The starting design is a 76-residue helical minibinder set against a YdhG-like domain-containing protein from Erysipelotrichales.

Target sequence: MWQCPKCKRVFKRKNQSHYCGEKPTTIDEYIARQEKEIQPLLIELKDIINKAIPEAKATIAWGMPTWKNNDNIIHFAVNKNDISLYPGKEAVLFFHDHLSDYKVHNGVIKILFTQPLSEKLITKIAKWCYLQDINQE

Starting binder: SIAMHMRGFKYVKKNAKTPALKAIAMKMYPLLTMLIALDGDDVKMSKKEAKKMMKKTKKELRKLMKQARKLIKAMQ

Predicted complex (target, then binder):
């Protein structure tokens, strides 16, 4: 048995990998907890989405960076080697012909840390997702 | 500028209490979808055709927004 000296959680193995500390409550806090070398990429992604849908609330939902208006509109999450962008299944279908450079599974777009962000494509996706959200009002 | 048209659409949707205003909102939706799809350099049509279509789409959105404002004012 080993207790993490930072978060006080108990694990079977000494120095077992885990999410240490309190959960982030802001997108900036979430980004600050990631590996320093990918933080500029994540800040760029956040800024693109903020600029695309400035009337949406930037927050944390499901432990992920989230933009919300009536409902949750779009999310992203950091994985070991990529970013998962969650625009929803309908968005992936609508933009299908523009997604050939990315792996796509079940409405999730995978962006490798080594890929440049397409500001134009991400902007279109975020705006389209926001349009769906305001259309359901 | 697309943001401006989306704010107009949100305003129309918020006030769409009559069939006439609901019909205007229904017409604005596909035009906004088209503007989003046509914006930028990665469009599958020629840049000249895309610019022409964007200009026409924006003109129609302004026309619909003018009609909507008149109807909303009449309700107040």
């Amino acid at each position: 048995m080993w207790q993490c000296p930072k978060c006080k959680r108990v694990f079977k193995r000494k120095n077992q990998s885990h999410y240490c500390g309190e959960k982030p409550t802001t997108i900036d806090e979430y980004i600050a907890r990631q590996e320093k070398e990918i933080q500029p990429l994540l800040i760029e992604l956040k800024d693109i989405i903020n600029k695309a849908i400035p009337e949406a609330k930037a927050t944390i939902a499901w432990g992920m960076p989230t933009w919300k208006n009536n409902d949750n509109i779009i999310h992203f999450a950091v994985n070991k080697n990529d970013i998962s962008l969650y625009p929803g299944k309908e968005a992936v279908l609508f933009f299908h012909d523009h997604l050939s450079d990315y792996k796509v599974h079940n409405g999730v777009i995978k962006i490798l840390f080594t890929q440049p962000l397409s500001e134009k494509l991400i902007t279109k996706i975020a705006k389209w997702c926001y349009l769906q959200d305001i259309n359901q009002e | 500028s697309i943001a401006m048209h989306m704010r107009g659409f949100k305003y129309v949707k918020k006030n769409a209490k009559t069939p006439a205003l609901k019909a205007i909102a229904m017409k604005m939706y596909p035009l906004l979808t088209m503007l989003i799809a046509l914006d930028g350099d990665d469009v599958k049509m020629s840049k000249k055709e895309a610019k022409k279509m964007m200009k026409k789409t924006k003109k129609e959105l302004r026309k619909l927004m003018k009609q909507a404002r008149k109807l909303i004012k009449a309700m107040q």

Two binder helices meet around target L131. From helix 1, M6 and F9 lie against it, while R7, K10 and K13 reach target E55, I134 and N135, respectively. From helix 2, Y29, L32 and I36 also touch L131, and T33 rests on target F94. The end of that helix and the following loop make polar contacts with target K124.

All structures and binding effects here are computed, not measured. Each mutant is built on and compared with the parent sequence, the best design so far. Mutations always refer to the binder.

## Mutant 1: A37M

The prediction for A37M is greatly enhanced binding. Near the end of helix 2, alanine offers only a backbone hydrogen bond to target K124. Methionine keeps it and reaches target F94 and F95. Covering these aromatic rings plausibly outweighs the contacts lost by T33 with target F94 and by I36 with target W128. A37M is carried forward.

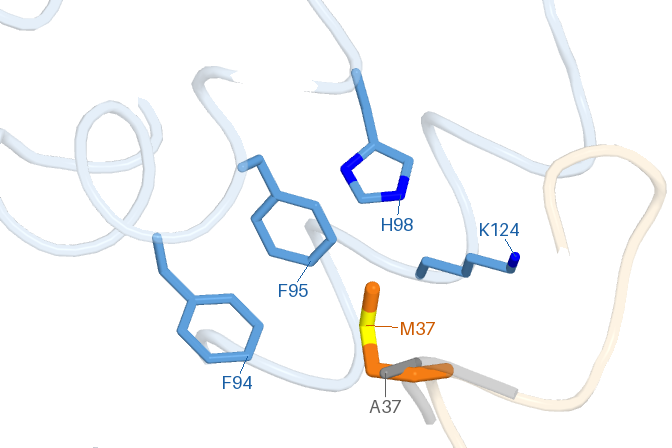
A37M, with the old side chain gray, the new one orange, and target F94, F95, H98 and K124 blue. Here and below, any dashes link polar atoms that lie close in one sampled model; a bond that most other predictions lack is treated as absent in the text.

## Mutant 2: M6N

Carrying M6N, the binder is predicted to be severely impaired in binding. M6 lies against target K127, Y130 and L131, whereas the mutant cannot be placed reliably. A short polar amide probably suits this largely nonpolar patch poorly. The parent sequence stands.

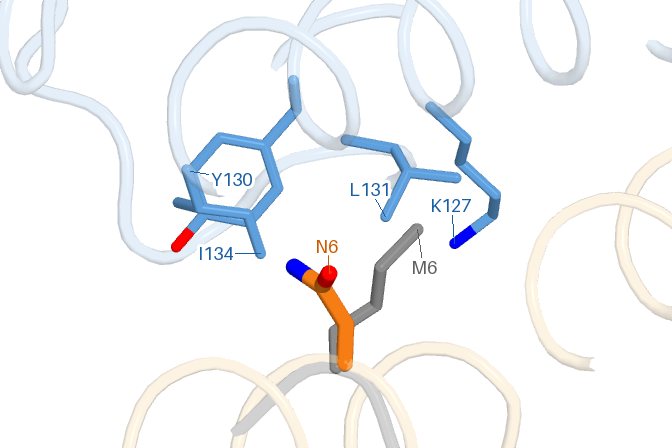
M6N laid onto the earlier pose, with target K127, Y130, L131 and I134.

## Mutant 3: R7G+K10R

With R7G+K10R, the binder is expected to bind about as strongly as the parent sequence. Glycine gives up the R7 salt bridge to target E55. R10 stays on target I134, trading a hydrogen bond to N69 for one to Y130 and a salt bridge to E137. Losses and gains may cancel, and neither mutation is kept.

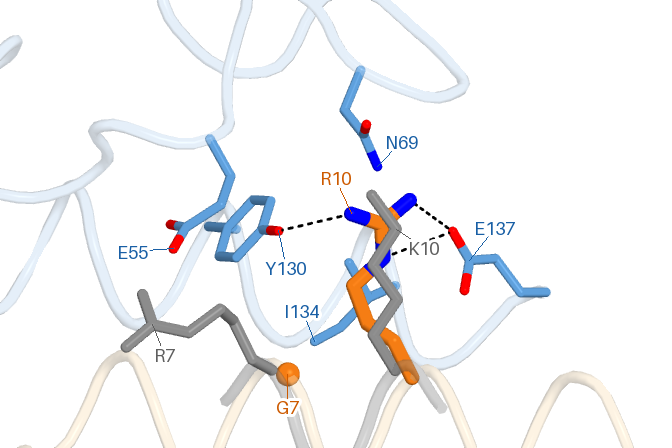
R7G+K10R with target E55, N69, Y130, I134 and E137.

## Mutant 4: F9W

Predicted affinity for F9W goes down sharply. F9 fits against target L131, I134 and N135, but tryptophan leaves no dependable bound arrangement. Its larger ring may not fit this space, so F9 stays.

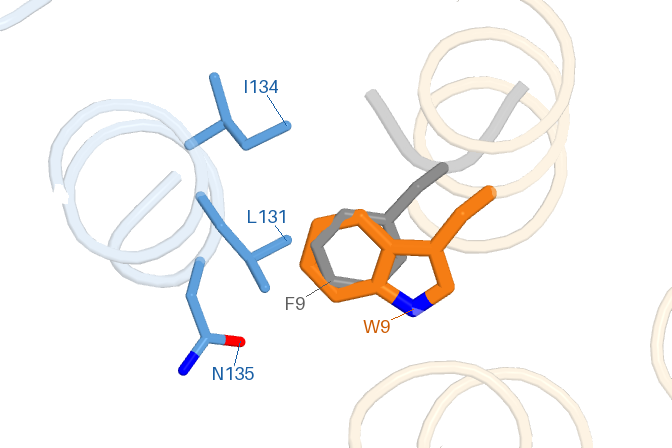
F9W with target L131, I134 and N135.

## Mutant 5: D42N

For D42N, modelled binding persists essentially unchanged. In the binder's loop, D42 touches target H98 and forms a salt bridge with K124, while neutral asparagine makes no lasting contact. The ion pair seems to contribute little, as is common near solvent. D42N is not kept.

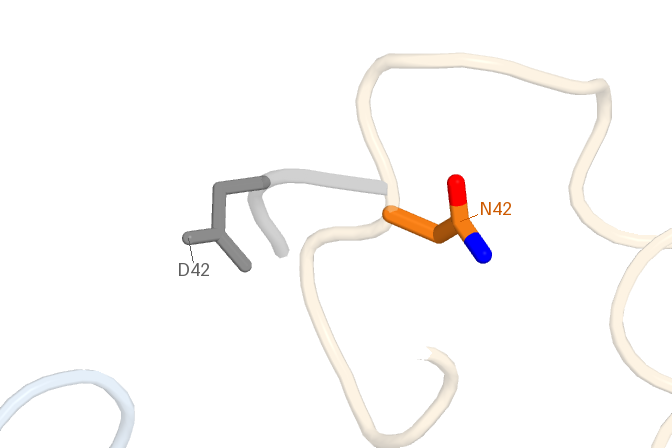
D42N with the old binder laid onto the new pose and no target residue near enough to draw.

## Mutant 6: A3N+E49K

A3N+E49K is expected to gain affinity. Early in helix 1, A3 has no steady partner, whereas N3 touches target P54 and hydrogen-bonds to K127. Position 49, in helix 3, makes no stable target contact before or after. The contacts point to N3, but the two effects cannot be separated. Both mutations join the parent sequence.

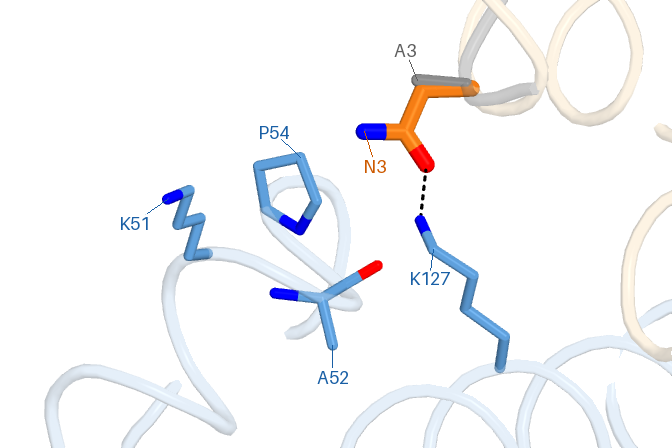
A3N with target K51, A52, P54 and K127.

## Mutant 7: L32R

The prediction for L32R is greatly reduced binding. L32 meets target L131 from helix 2, and with arginine the binder's placement becomes uncertain. A long, charged side chain is probably costly at this hydrophobic center. L32 stays.

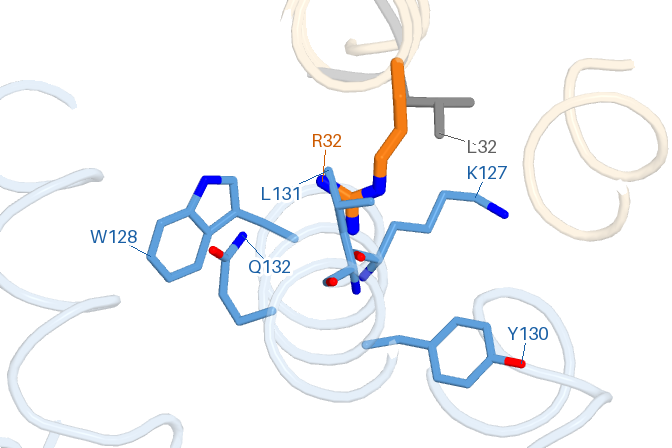
L32R laid onto the earlier pose, with target K127, W128, Y130, L131 and Q132.

## Mutant 8: N3E+M37A

Carrying N3E+M37A, the binder is heavily impaired in computed binding. E3 loses target P54 and the hydrogen bond to K127, which it only grazes, and binder I2 also leaves K127. A37 touches target F94 but loses F95, although binder T33 and I36 regain F94 and W128. Undoing A37M probably explains much of the drop, though N3E may contribute. Both are discarded.

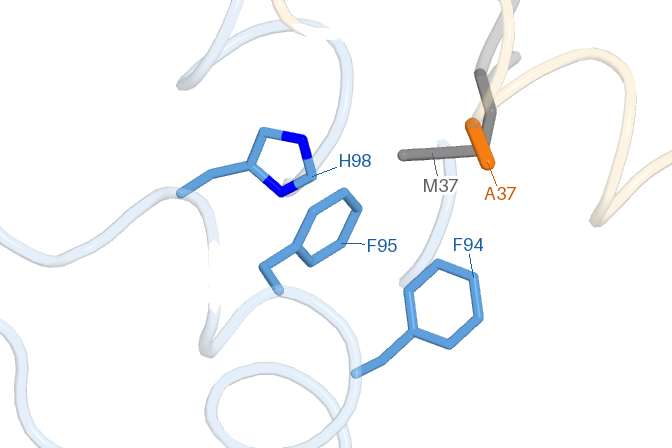
M37A with target F94, F95 and H98.

## Mutant 9: I36Q

With I36Q, the binder is predicted to bind far more weakly than the parent sequence. I36 lies against target K124, K127 and L131; the mutant has no trustworthy pose. Lysine stems are nonpolar, so this surface probably prefers isoleucine to an amide. I36 stays.

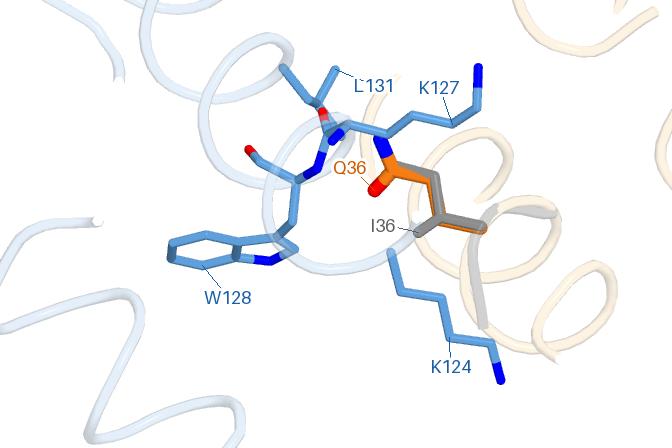
I36Q laid onto the earlier pose, with target K124, K127, W128 and L131.

## Mutant 10: M6L

Predicted affinity for M6L goes up. In the current parent sequence, M6 touches target K127 and L131. Leucine instead meets Y130 and L131, and binder K13 picks up target I134. Leucine preserves the nonpolar character that asparagine lacks and is less flexible than methionine, which may help it settle. M6L is carried forward.

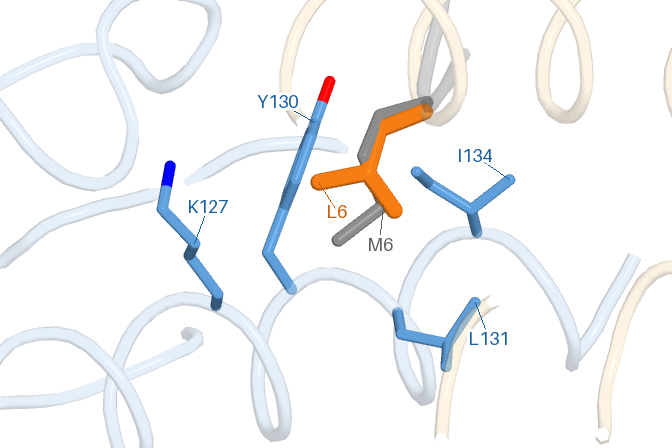
M6L with target K127, Y130, L131 and I134.

## Mutant 11: I36Q+M37G

For I36Q+M37G, modelled binding deteriorates greatly. I36 covers target K124, K127 and L131, and M37 covers F94 and F95; without them, no reliable complex emerges. I36Q is already damaging alone, so the share due to glycine, which can destabilize helices, is unknown. Neither is kept.

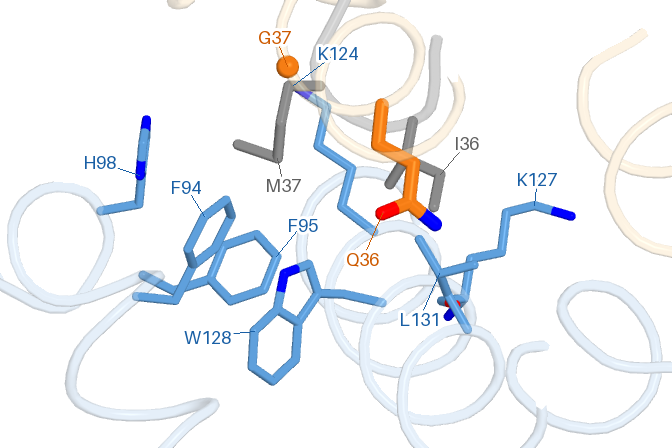
I36Q+M37G with target F94, F95, K124, K127 and L131.

## Mutant 12: F9I+G40N

F9I+G40N is expected to lose substantial affinity. I9 retains target L131 and I134 but loses N135. In the loop, N40 rests against target K120, which glycine only brushes, and binder L6 gains target K127. Isoleucine's shorter reach may be responsible, but neither mutation is tested alone. The parent sequence stands.

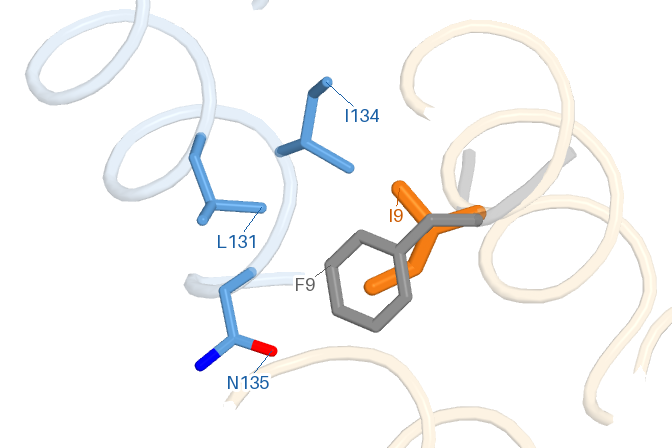
F9I with target L131, I134 and N135.

## Mutant 13: Y29H+I36F

The prediction for Y29H+I36F is much weaker binding. Y29 spans target L131, Q132 and N135 and hydrogen-bonds to Q132, while I36 sits against K124, K127 and L131. The mutant cannot be positioned with confidence. Histidine may fall short, phenylalanine may crowd its site, or both. Neither is kept.

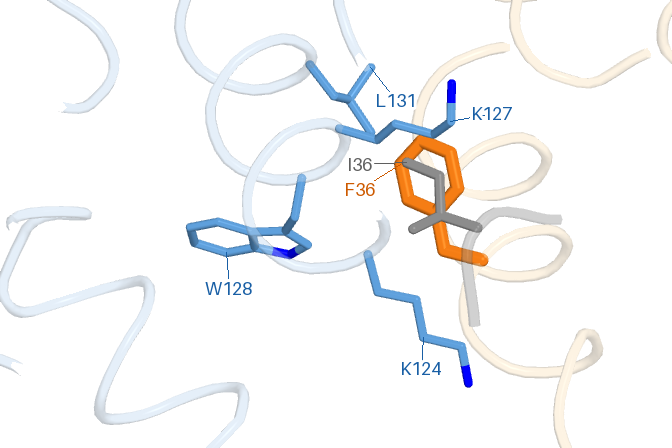
I36F with target K124, K127, W128 and L131.

## Mutant 14: K10Y

Carrying K10Y, the binder improves on the parent sequence in predicted binding. Like lysine, tyrosine touches target I134 and hydrogen-bonds to N69, but it adds a bond to N70. Binder K13 also exchanges its contact with target I134 for a hydrogen bond to N135. The rigid ring may cover I134 while presenting its hydroxyl to the target loop. K10Y is carried forward.

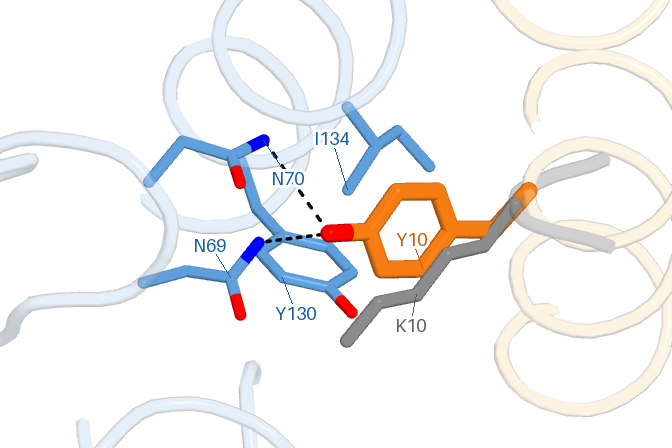
K10Y with target N69, N70, Y130 and I134.

## Mutant 15: T33I

With T33I, the binder is expected to bind about as strongly as before. In helix 2, threonine touches target F94, whereas isoleucine touches L131. Swapping one contact for another apparently gains nothing, and T33 stays.

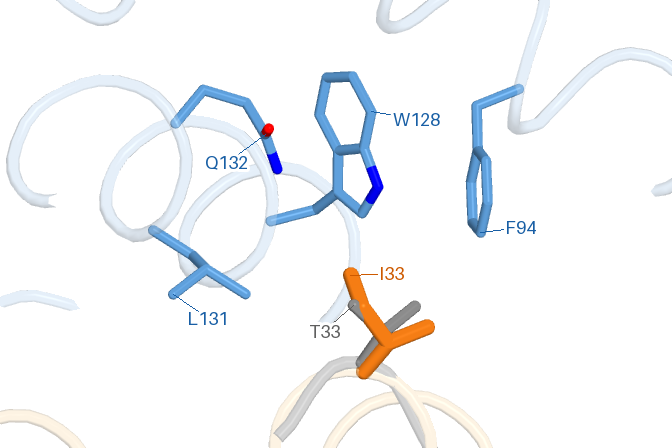
T33I with target F94, W128, L131 and Q132.

## Mutant 16: L32W

Predicted affinity for L32W falls steeply. Tryptophan still meets target L131, as leucine does, but binder Y10 loses its hydrogen bond to target N70. These contacts hardly explain so large a drop; the extra bulk may shift the binder. L32 stays.

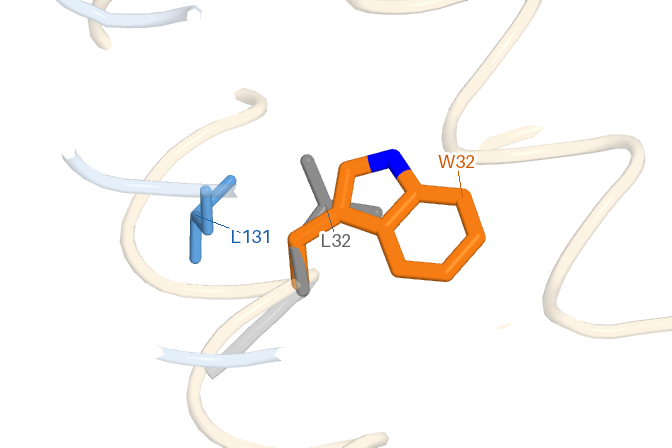
L32W with target L131.

## Mutant 17: F9M

For F9M, modelled binding remains about the same. Methionine keeps the contacts with target L131, I134 and N135, though binder K13 loses a hydrogen bond to N135. Taken with the tryptophan and isoleucine mutants, this suggests that reach and fit matter more here than aromaticity. F9M is not kept.

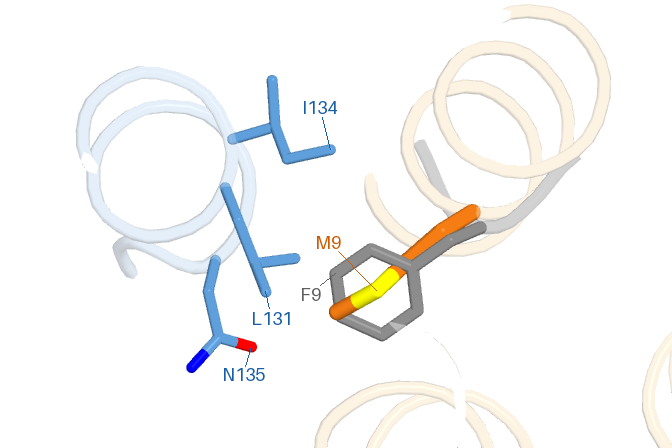
F9M with target L131, I134 and N135.

## What the target asks of a binder

The best design overall is A3N+M6L+K10Y+A37M+E49K, from mutant 14. It has a confidently modelled interface and is predicted to bind far better than the start.

Final binder: SINMHLRGFYYVKKNAKTPALKAIAMKMYPLLTMLIMLDGDDVKMSKKKAKKMMKKTKKELRKLMKQARKLIKAMQ

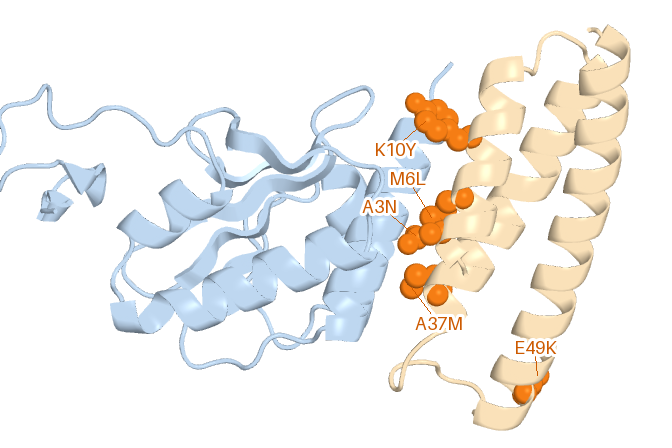
The final complex, with the target pale blue, the binder pale orange and side chains that differ from the start as orange spheres.

The predictions favor a closely fitted nonpolar core around target L131: leucine at binder positions 6 and 32, phenylalanine or methionine at 9, and isoleucine at 36. Y29 borders this core, though its role is never isolated. The largest predicted gain comes from methionine at 37, long enough to cover target F94 and F95.

At the rim, they favor tyrosine at 10, bonding to target N69 and N70, and possibly asparagine at 3, bonding to target K127. Binder positions 33 and 42 tolerate the substitutions tried, and the D42 salt bridge appears dispensable. The changes to avoid, by these predictions, are polar or charged side chains at 6, 32 and 36, tryptophan at 9 or 32, and a very small residue at 37.